Side-chain preferences of a helical minibinder on an insect globin domain

The surface covered by the binder is a largely helical face of a globin domain-containing protein from Endopterygota. Its centre is hydrophobic, and its rim carries glutamates, lysines and a short loop. A 65-residue minibinder lays two helices across this face.

Target sequence: MGCKLSQLASSEFHSDPFHRPPPPSDPRSPLTTKQQYCMLASWKGIFRQIEKTGIILFVKLFEENEELLHLFEKFRELRTKEAIVSSAELAEHATQVMHTLDEGIKGLADMDSFFAYVRHVGGTHRQVPGFKAENFLKIEQPFLEAAKTTLGDRYTPNIENIYKLTIRFILENLVKGYEDGGNENEIQKQM

Starting binder sequence: MSREERIRRIEATLAYMAAILPRLEALIRESPEGSEESRDLRRYRREFRAFMASYLARALEELEQ

The predicted pose of the binder on its target:
């Protein structure tokens, strides 16, 4: 059960007669301060097994969203026309997706940095032929399944709720970055 | 898109999916025997293989149209 949230609540009774309420979280964050602590602690388990989680994510993503296979293969073809995809290359790609999520999750501790990073990543996807904003939203269920498998018994209903709030918020802001990236003022040197 | 380009695209997509399988097999080998994790991973492998077979069948049907 090991969520730090319950431990923080317990400390109110026995060790501090002058207990203050926990400080409010940033109101723009989808998580309370206690939930954010719990998320970051739990996330260490995912990060230690980031390739495993990424592979499971890709399995579920493609199985549930076959059309994304064409996007990934087309994007790969644009980068290299001769290479047959190797298992190592695929694992690296899945791990890169997981690192983007990791940056978003860690960024919840500083919401200005979170919005800047996540919305920028969203915007860069306008350069991917055939990519649509709603493609980001397809990640939610595969991600939750991958997290559940990786964490095992530590994936309690409370942890599941925290992960749902977190991934939905990240994906919504990726979408917003994508939609805003059509702005002429966006600085993109890659084209 | 020419028929040849469509065939090449189908083959590349299948190769991309097939590259997942060795990683999934390694994860299964590393998982604790008899664990829920091991059962989940084996289910994912079974379902993904079925998905690949279904994709191939549909892709071949579309190619004939």
């Amino acid at each position: 059960m090991g969520c730090k949230l319950s431990q923080l609540a317990s400390s109110e009774f026995h060790s501090d007669p002058f207990h203050r309420p926990p400080p409010p979280s940033d109101p723009r964050s989808p998580l309370t301060t206690k939930q954010q602590y719990c998320m970051l602690a739990s996330w260490k388990g995912i990060f230690r097994q980031i390739e495993k989680t990424g592979i499971i994510l890709f399995v579920k993503l493609f199985e549930e969203n076959e059309e994304l296979l064409h996007l990934f293969e087309k994007f790969r073809e644009l980068r290299t026309k001769e290479a047959i995809v190797s298992s190592a290359e695929l694992a690296e790609h899945a791990t890169q997706v997981m690192h983007t999520l990791d940056e978003g999750i860690k960024g919840l501790a500083d919401m200005d940095s979170f919005f800047a990073y996540v919305r920028h990543v969203g915007g860069t996807h306008r350069q991917v032929p055939g990519f649509k904003a709603e493609n980001f939203l397809k990640i939610e269920q595969p991600f939750l399944e991958a997290a559940k498998t990786t964490l095992g018994d530590r994936y309690t209903p409370n942890i599941e709720n925290i992960y749902k709030l977190t991934i939905r918020f990240i994906l919504e802001n990726l979408v917003k970055g994508y939609e805003d990236g059509g702005n002429e003022n966006e600085i993109q040197k890659q084209m | 898109m020419s028929r040849e380009e469509r065939i090449r695209r189908i083959e590349a997509t299948l190769a991309y999916m097939a590259a997942i399988l060795p990683r999934l097999e390694a994860l299964i080998r590393e998982s604790p025997e008899g664990s829920e994790e091991s059962r989940d991973l084996r289910r994912y492998r079974r379902e993904f293989r079925a998905f690949m077979a279904s994709y191939l069948a549909r892709a071949l049907e579309e190619l004939e149209q």

All structures and effects described here come from a structure prediction model rather than measurement, and real binding may differ.

In the starting design, the binder's first helix sets Y16 and I20 against target F62 and L90, while its second sets Y44, F48 and F51 along target I56, V59, F62 and L69. Salt bridges surround these contacts. Each round mutates the best design so far, called the parent, and is judged against it.

1. The mutation A12V enlarges a first-helix alanine that rests against target E73. The variant is expected to be a weaker binder, and the parent stays. Valine touches the same glutamate and nothing new, so its branched side chain may cost helix stability without any return at the interface.

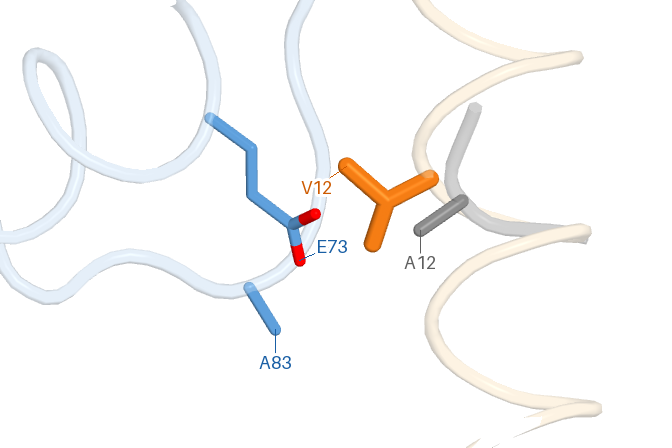
A12V is shown near target E73 and A83, with the old side chain gray, the new one orange and target residues blue. These views use one predicted model apiece and draw its polar contacts as dashes; the description keeps to bonds found in a majority of the models.

2. R23N shortens a first-helix arginine that forms a salt bridge with target E51, lies against I55, S87 and A91, and hydrogen-bonds to the S87 backbone. A far weaker binder is predicted, and the mutation is dropped. The variant cannot be placed reliably on the target. Asparagine probably lacks both the reach and the nonpolar surface to fill this site.

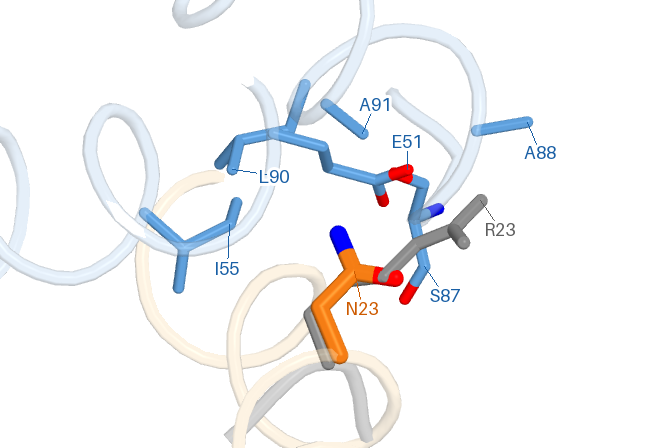
R23N is overlaid on the parent's pose, among target E51, I55, S87, L90 and A91.

3. Two tyrosines enter the second helix through L41Y and E47Y, replacing a leucine that touches target I56 and a glutamate that pairs with target K60 close to E63. The result is expected to be a much weaker binder and is set aside. No dependable binding arrangement emerges. Crowding near I56 and loss of the salt bridge are both plausible causes, which this round cannot separate.

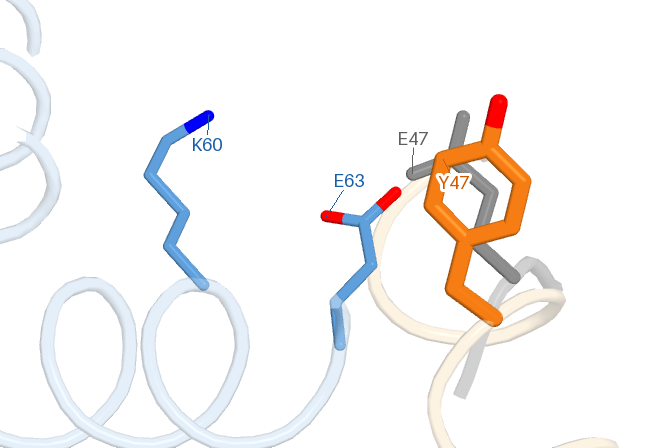
E47Y is shown beside target K60 and E63.

4. Y16L and Y44F alter one tyrosine on each helix. Binder Y16 contacts target F62, F72, V85 and L90 and hydrogen-bonds to H93, while Y44 lies against I56 and K60 and hydrogen-bonds to E145 and T149. Predicted binding falls sharply, so neither mutation is kept. The modelled complex is too uncertain to give contacts. Removal of the Y44 hydroxyl may contribute, although the leucine could also be responsible.

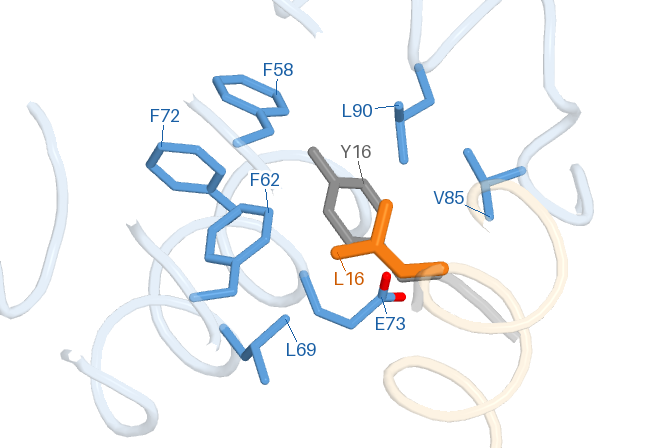
Y16L is superimposed on the parent's pose, near target F62, L69, F72, V85 and L90.

5. Y16I acts alone on the tyrosine that reaches target F62, F72, V85, L90 and H93. This variant is expected to be a stronger binder and becomes the parent. Isoleucine keeps the contact with F72 and now meets L69 and E73. A compact hydrophobic group appears to suit this patch better than the long ring, even without the hydrogen bond.

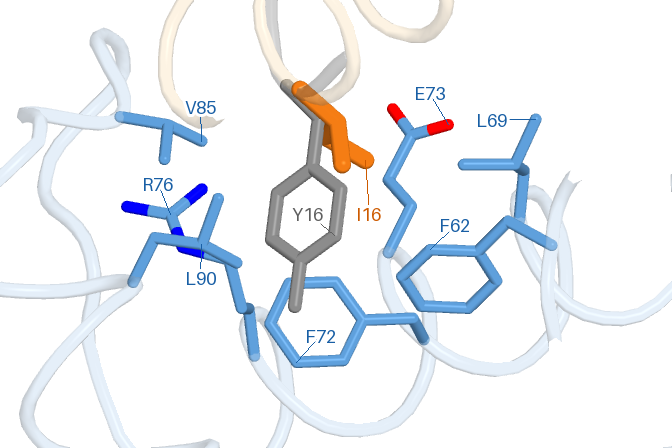
Y16I is shown with target F62, L69, F72, E73, V85 and L90.

6. A19T and R23W change two first-helix residues that hydrogen-bond with target S87. The alanine also touches L90, and the arginine pairs with E51. Together they give what is expected to be a far weaker binder, and the parent is retained. Threonine bonds to the target V85 backbone, tryptophan lies on I55, L90 and A91, and binder T13 gains a hydrogen bond to H70. These gains may not offset the lost polar contacts or the bulk of tryptophan, but neither mutation can be blamed alone.

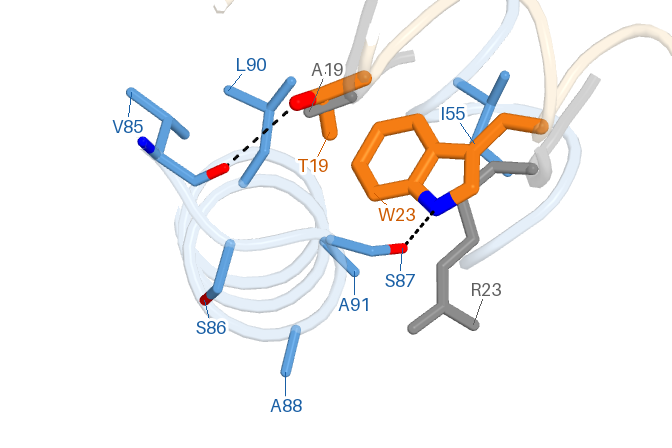
R23W and A19T appear with target I55, V85, S87, L90 and A91.

7. M17W and A19L add bulk where binder methionine meets target L69 and binder alanine meets L90. The prediction is for a much weaker binder, so both are discarded. The variant finds no well-defined position on the target, perhaps because one or both larger side chains prevent the first helix from sitting close.

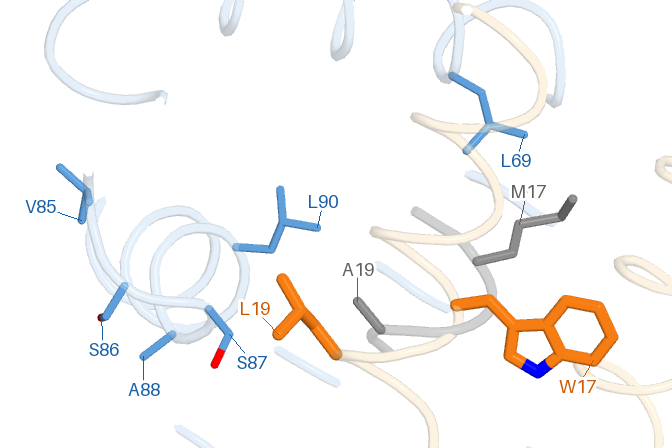
A19L and M17W are drawn near target L69, V85, S87 and L90.

8. E47R reverses the charge of the binder glutamate that pairs with target K60 and lies near the like-charged E63. It is expected to make a far weaker binder and is not carried forward. Arginine forms a salt bridge with E63 but now faces the positive K60, and on the other helix A19 loses its contacts with S87 and L90. Pairing with K60 seems the more valuable option.

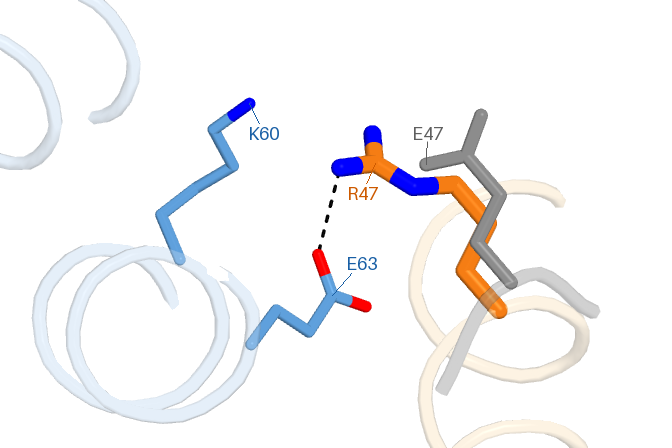
E47R is shown with target K60 and E63.

9. R9Q and L27Y lie toward opposite ends of the first helix, where the parent's R9 hydrogen-bonds to target H70 and L27 touches K52 and I55. A stronger binder is expected, and both mutations pass into the parent. Glutamine rests against H70, while tyrosine preserves the leucine's contacts and adds a hydrogen bond to E51. Binder D40 also gains a bond to T149. The tyrosine's mix of packing and polarity is an attractive explanation, though its effect is not isolated.

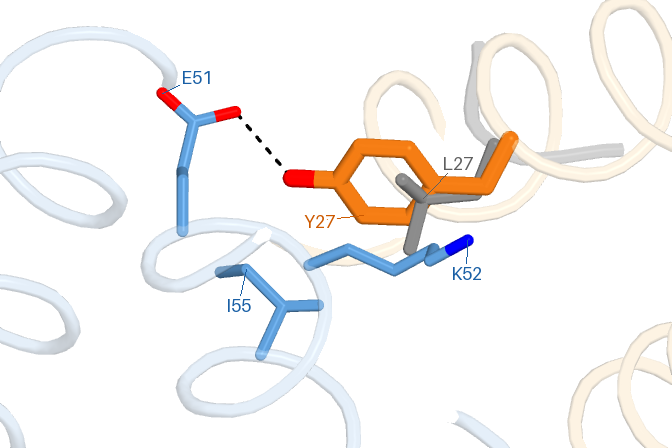
L27Y is shown against target E51, K52 and I55.

10. E47R is now made in the updated parent, again removing the glutamate paired with target K60. The variant is expected to be a weaker binder, and E47 stays. As before, arginine bridges to E63 while approaching K60, and here the bond from binder D40 to target T149 disappears. A loss in two backgrounds supports a preference for negative charge at this position.

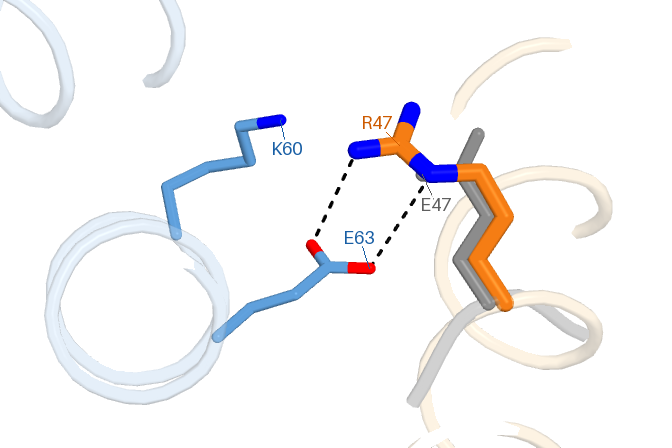
E47R is drawn in the updated parent beside target K60 and E63.

11. I20L and P22S replace a first-helix isoleucine that contacts target F62 and L90 and a proline that only grazes S87. The pair is expected to give a stronger binder and is adopted. Leucine spreads across I55, F58, V59, F62 and L90, whereas serine remains at the margin. Fuller packing of the hydrophobic centre may explain the gain, but so may removing a proline from within a helix.

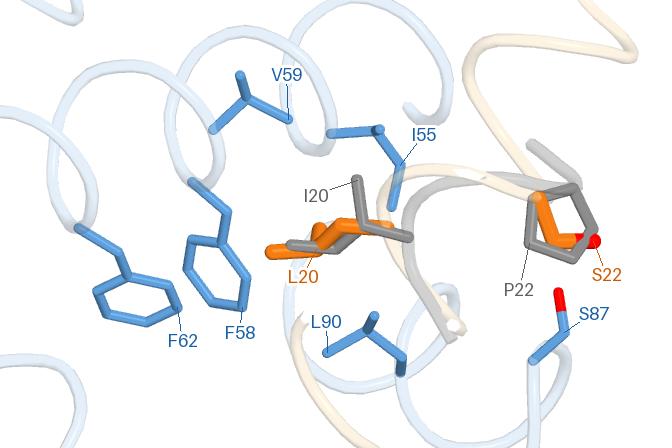
I20L and P22S appear with target I55, F58, V59, F62, S87 and L90.

12. L20G removes the binder side chain that spans target I55, F58, V59, F62 and L90. Predicted binding is about the same, and the parent keeps its leucine. Glycine makes only glancing contact with I55, V59 and L90, while binder A19 and R23 settle against S87. The contacts do not explain this tolerance, which cautions against crediting leucine alone for the preceding gain.

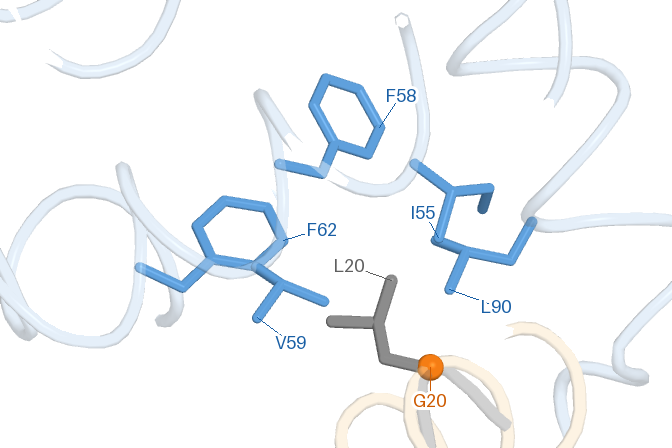
L20G is shown over target I55, F58, V59, F62 and L90.

13. Q9P and R23F replace a glutamine that scarcely reaches target E73 and the arginine that engages E51, I55 and S87. The variant is expected to bind about as well as the parent, which remains in place. Proline has no stable target contact, and phenylalanine lies against I55, S87 and A91. Nonpolar packing, perhaps helped by a new salt bridge from binder D40 to target K148, may compensate for the lost pairing with E51.

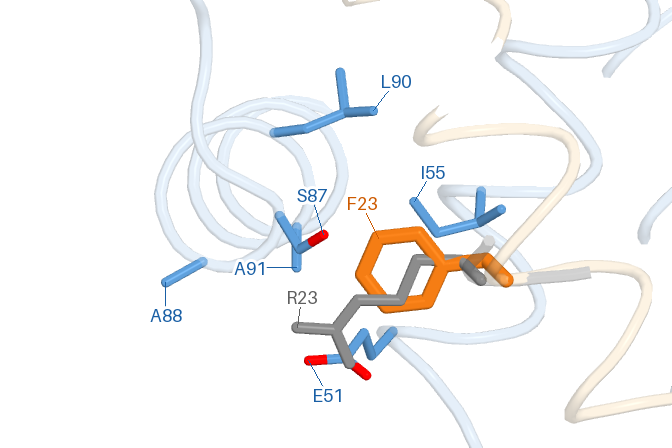
R23F is drawn among target E51, I55, S87, L90 and A91.

14. R23L and Y27V remove both binder partners of target E51: the arginine that also contacts I55 and S87, and the tyrosine that also covers K52 and I55. Neither a stronger nor a weaker binder is expected, and the parent is unchanged. Leucine meets I55, S87, L90 and A91, and valine still touches K52 and I55. Polar bonds to E51 therefore seem dispensable when this patch stays covered by suitable hydrophobic groups.

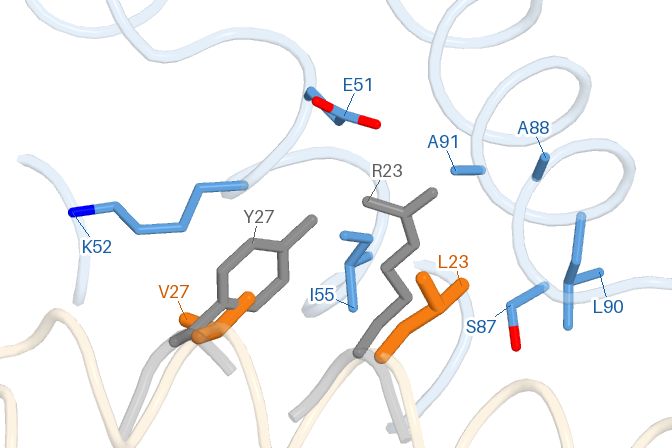
R23L and Y27V are shown with target E51, K52, I55, S87, L90 and A91.

15. A15N puts an amide in place of a first-helix alanine that touches I84 in the target loop. Expected binding hardly moves, so alanine is retained. Asparagine contacts I84 and V85 and hydrogen-bonds to the V85 backbone. At this edge of the interface, the new bond may merely replace one made with water.

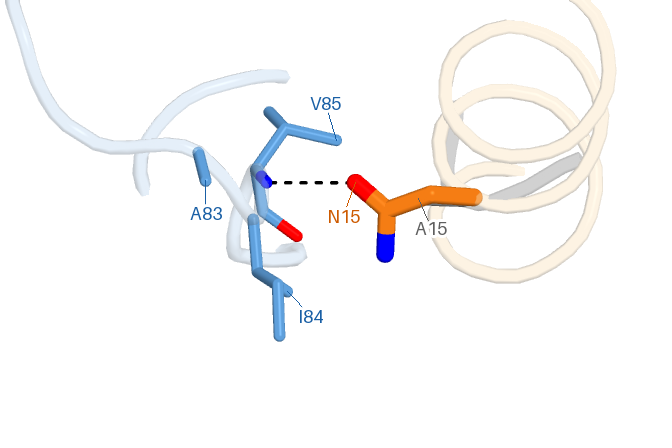
A15N is shown beside target A83, I84 and V85.

16. L24N and E47A change a first-helix leucine resting on target V59 and the second-helix glutamate paired with K60. This combination is expected to be a weaker binder and is dropped. Asparagine only brushes I55, and alanine touches E63 with no charge to offer K60. Either the lost hydrophobic contact or the lost salt bridge could account for the decline.

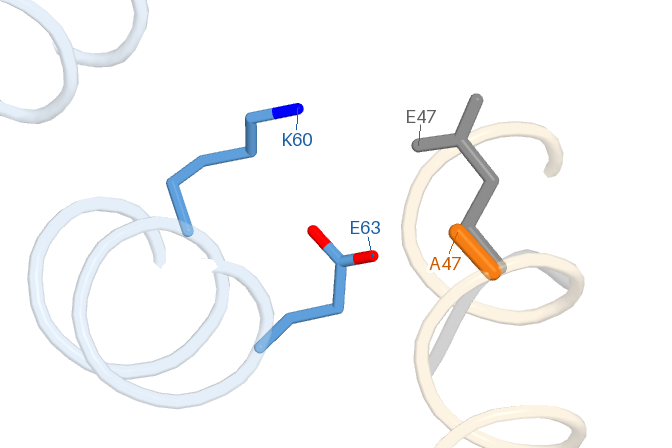
E47A is drawn next to target K60 and E63.

17. I16K and L20Y replace the binder isoleucine lying against target L69, F72, E73 and V85 and the leucine covering I55, F58, V59, F62 and L90. A far weaker binder is expected, and the parent stands. No trustworthy complex is obtained. Burial of a charge, crowding by the tyrosine ring, or both may disrupt the hydrophobic centre.

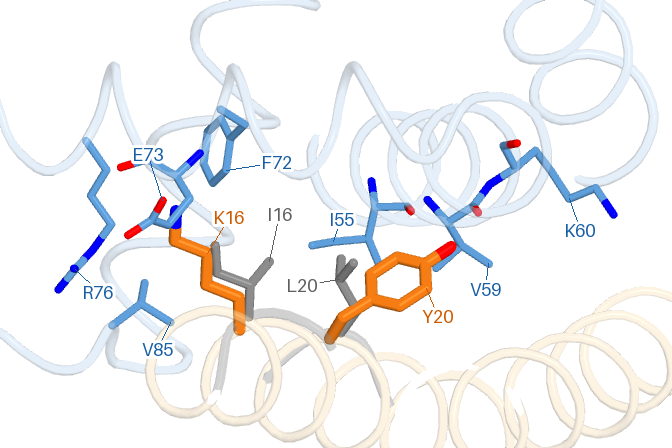
L20Y and I16K are laid onto the parent's pose, near target I55, V59, F72, E73 and V85.

The best design overall is the parent established in round 11, which carries R9Q, Y16I, I20L, P22S and L27Y. It is expected to be a far stronger binder than the starting design, and its interface is predicted with confidence.

Final binder sequence: MSREERIRQIEATLAIMAALLSRLEAYIRESPEGSEESRDLRRYRREFRAFMASYLARALEELEQ

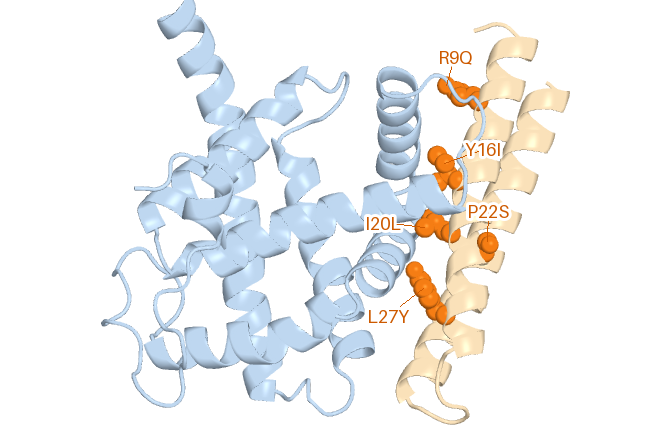
The final complex is shown with the target pale blue, the binder pale orange and the side chains that differ from the start as orange spheres.

On this target, the predictions favor moderately sized hydrophobic side chains along the binder's first helix. The clearest case is isoleucine at position 16, against target L69, F72 and V85. L20 and L24 cover the neighbouring patch around target V59, although glycine is tolerated at 20. Position 23 appears to need a side chain that packs against target I55: arginine serves, as do phenylalanine and leucine in the combinations tried, whereas asparagine does not. Q9, S22 and Y27 belong to favored pairs of mutations, with their individual contributions unresolved.

On the second helix, the favored design keeps L41, Y44, F48 and F51 over target I56, V59, F62 and L69, with glutamate at 47 facing K60. The predictions argue against arginine at 47 and valine at 12. Less directly, because the mutations come in pairs, they discourage added bulk at 17, 19 and 41, and lysine at 16 together with tyrosine at 20. An extra hydrogen bond to the target loop is not in itself enough to improve predicted binding.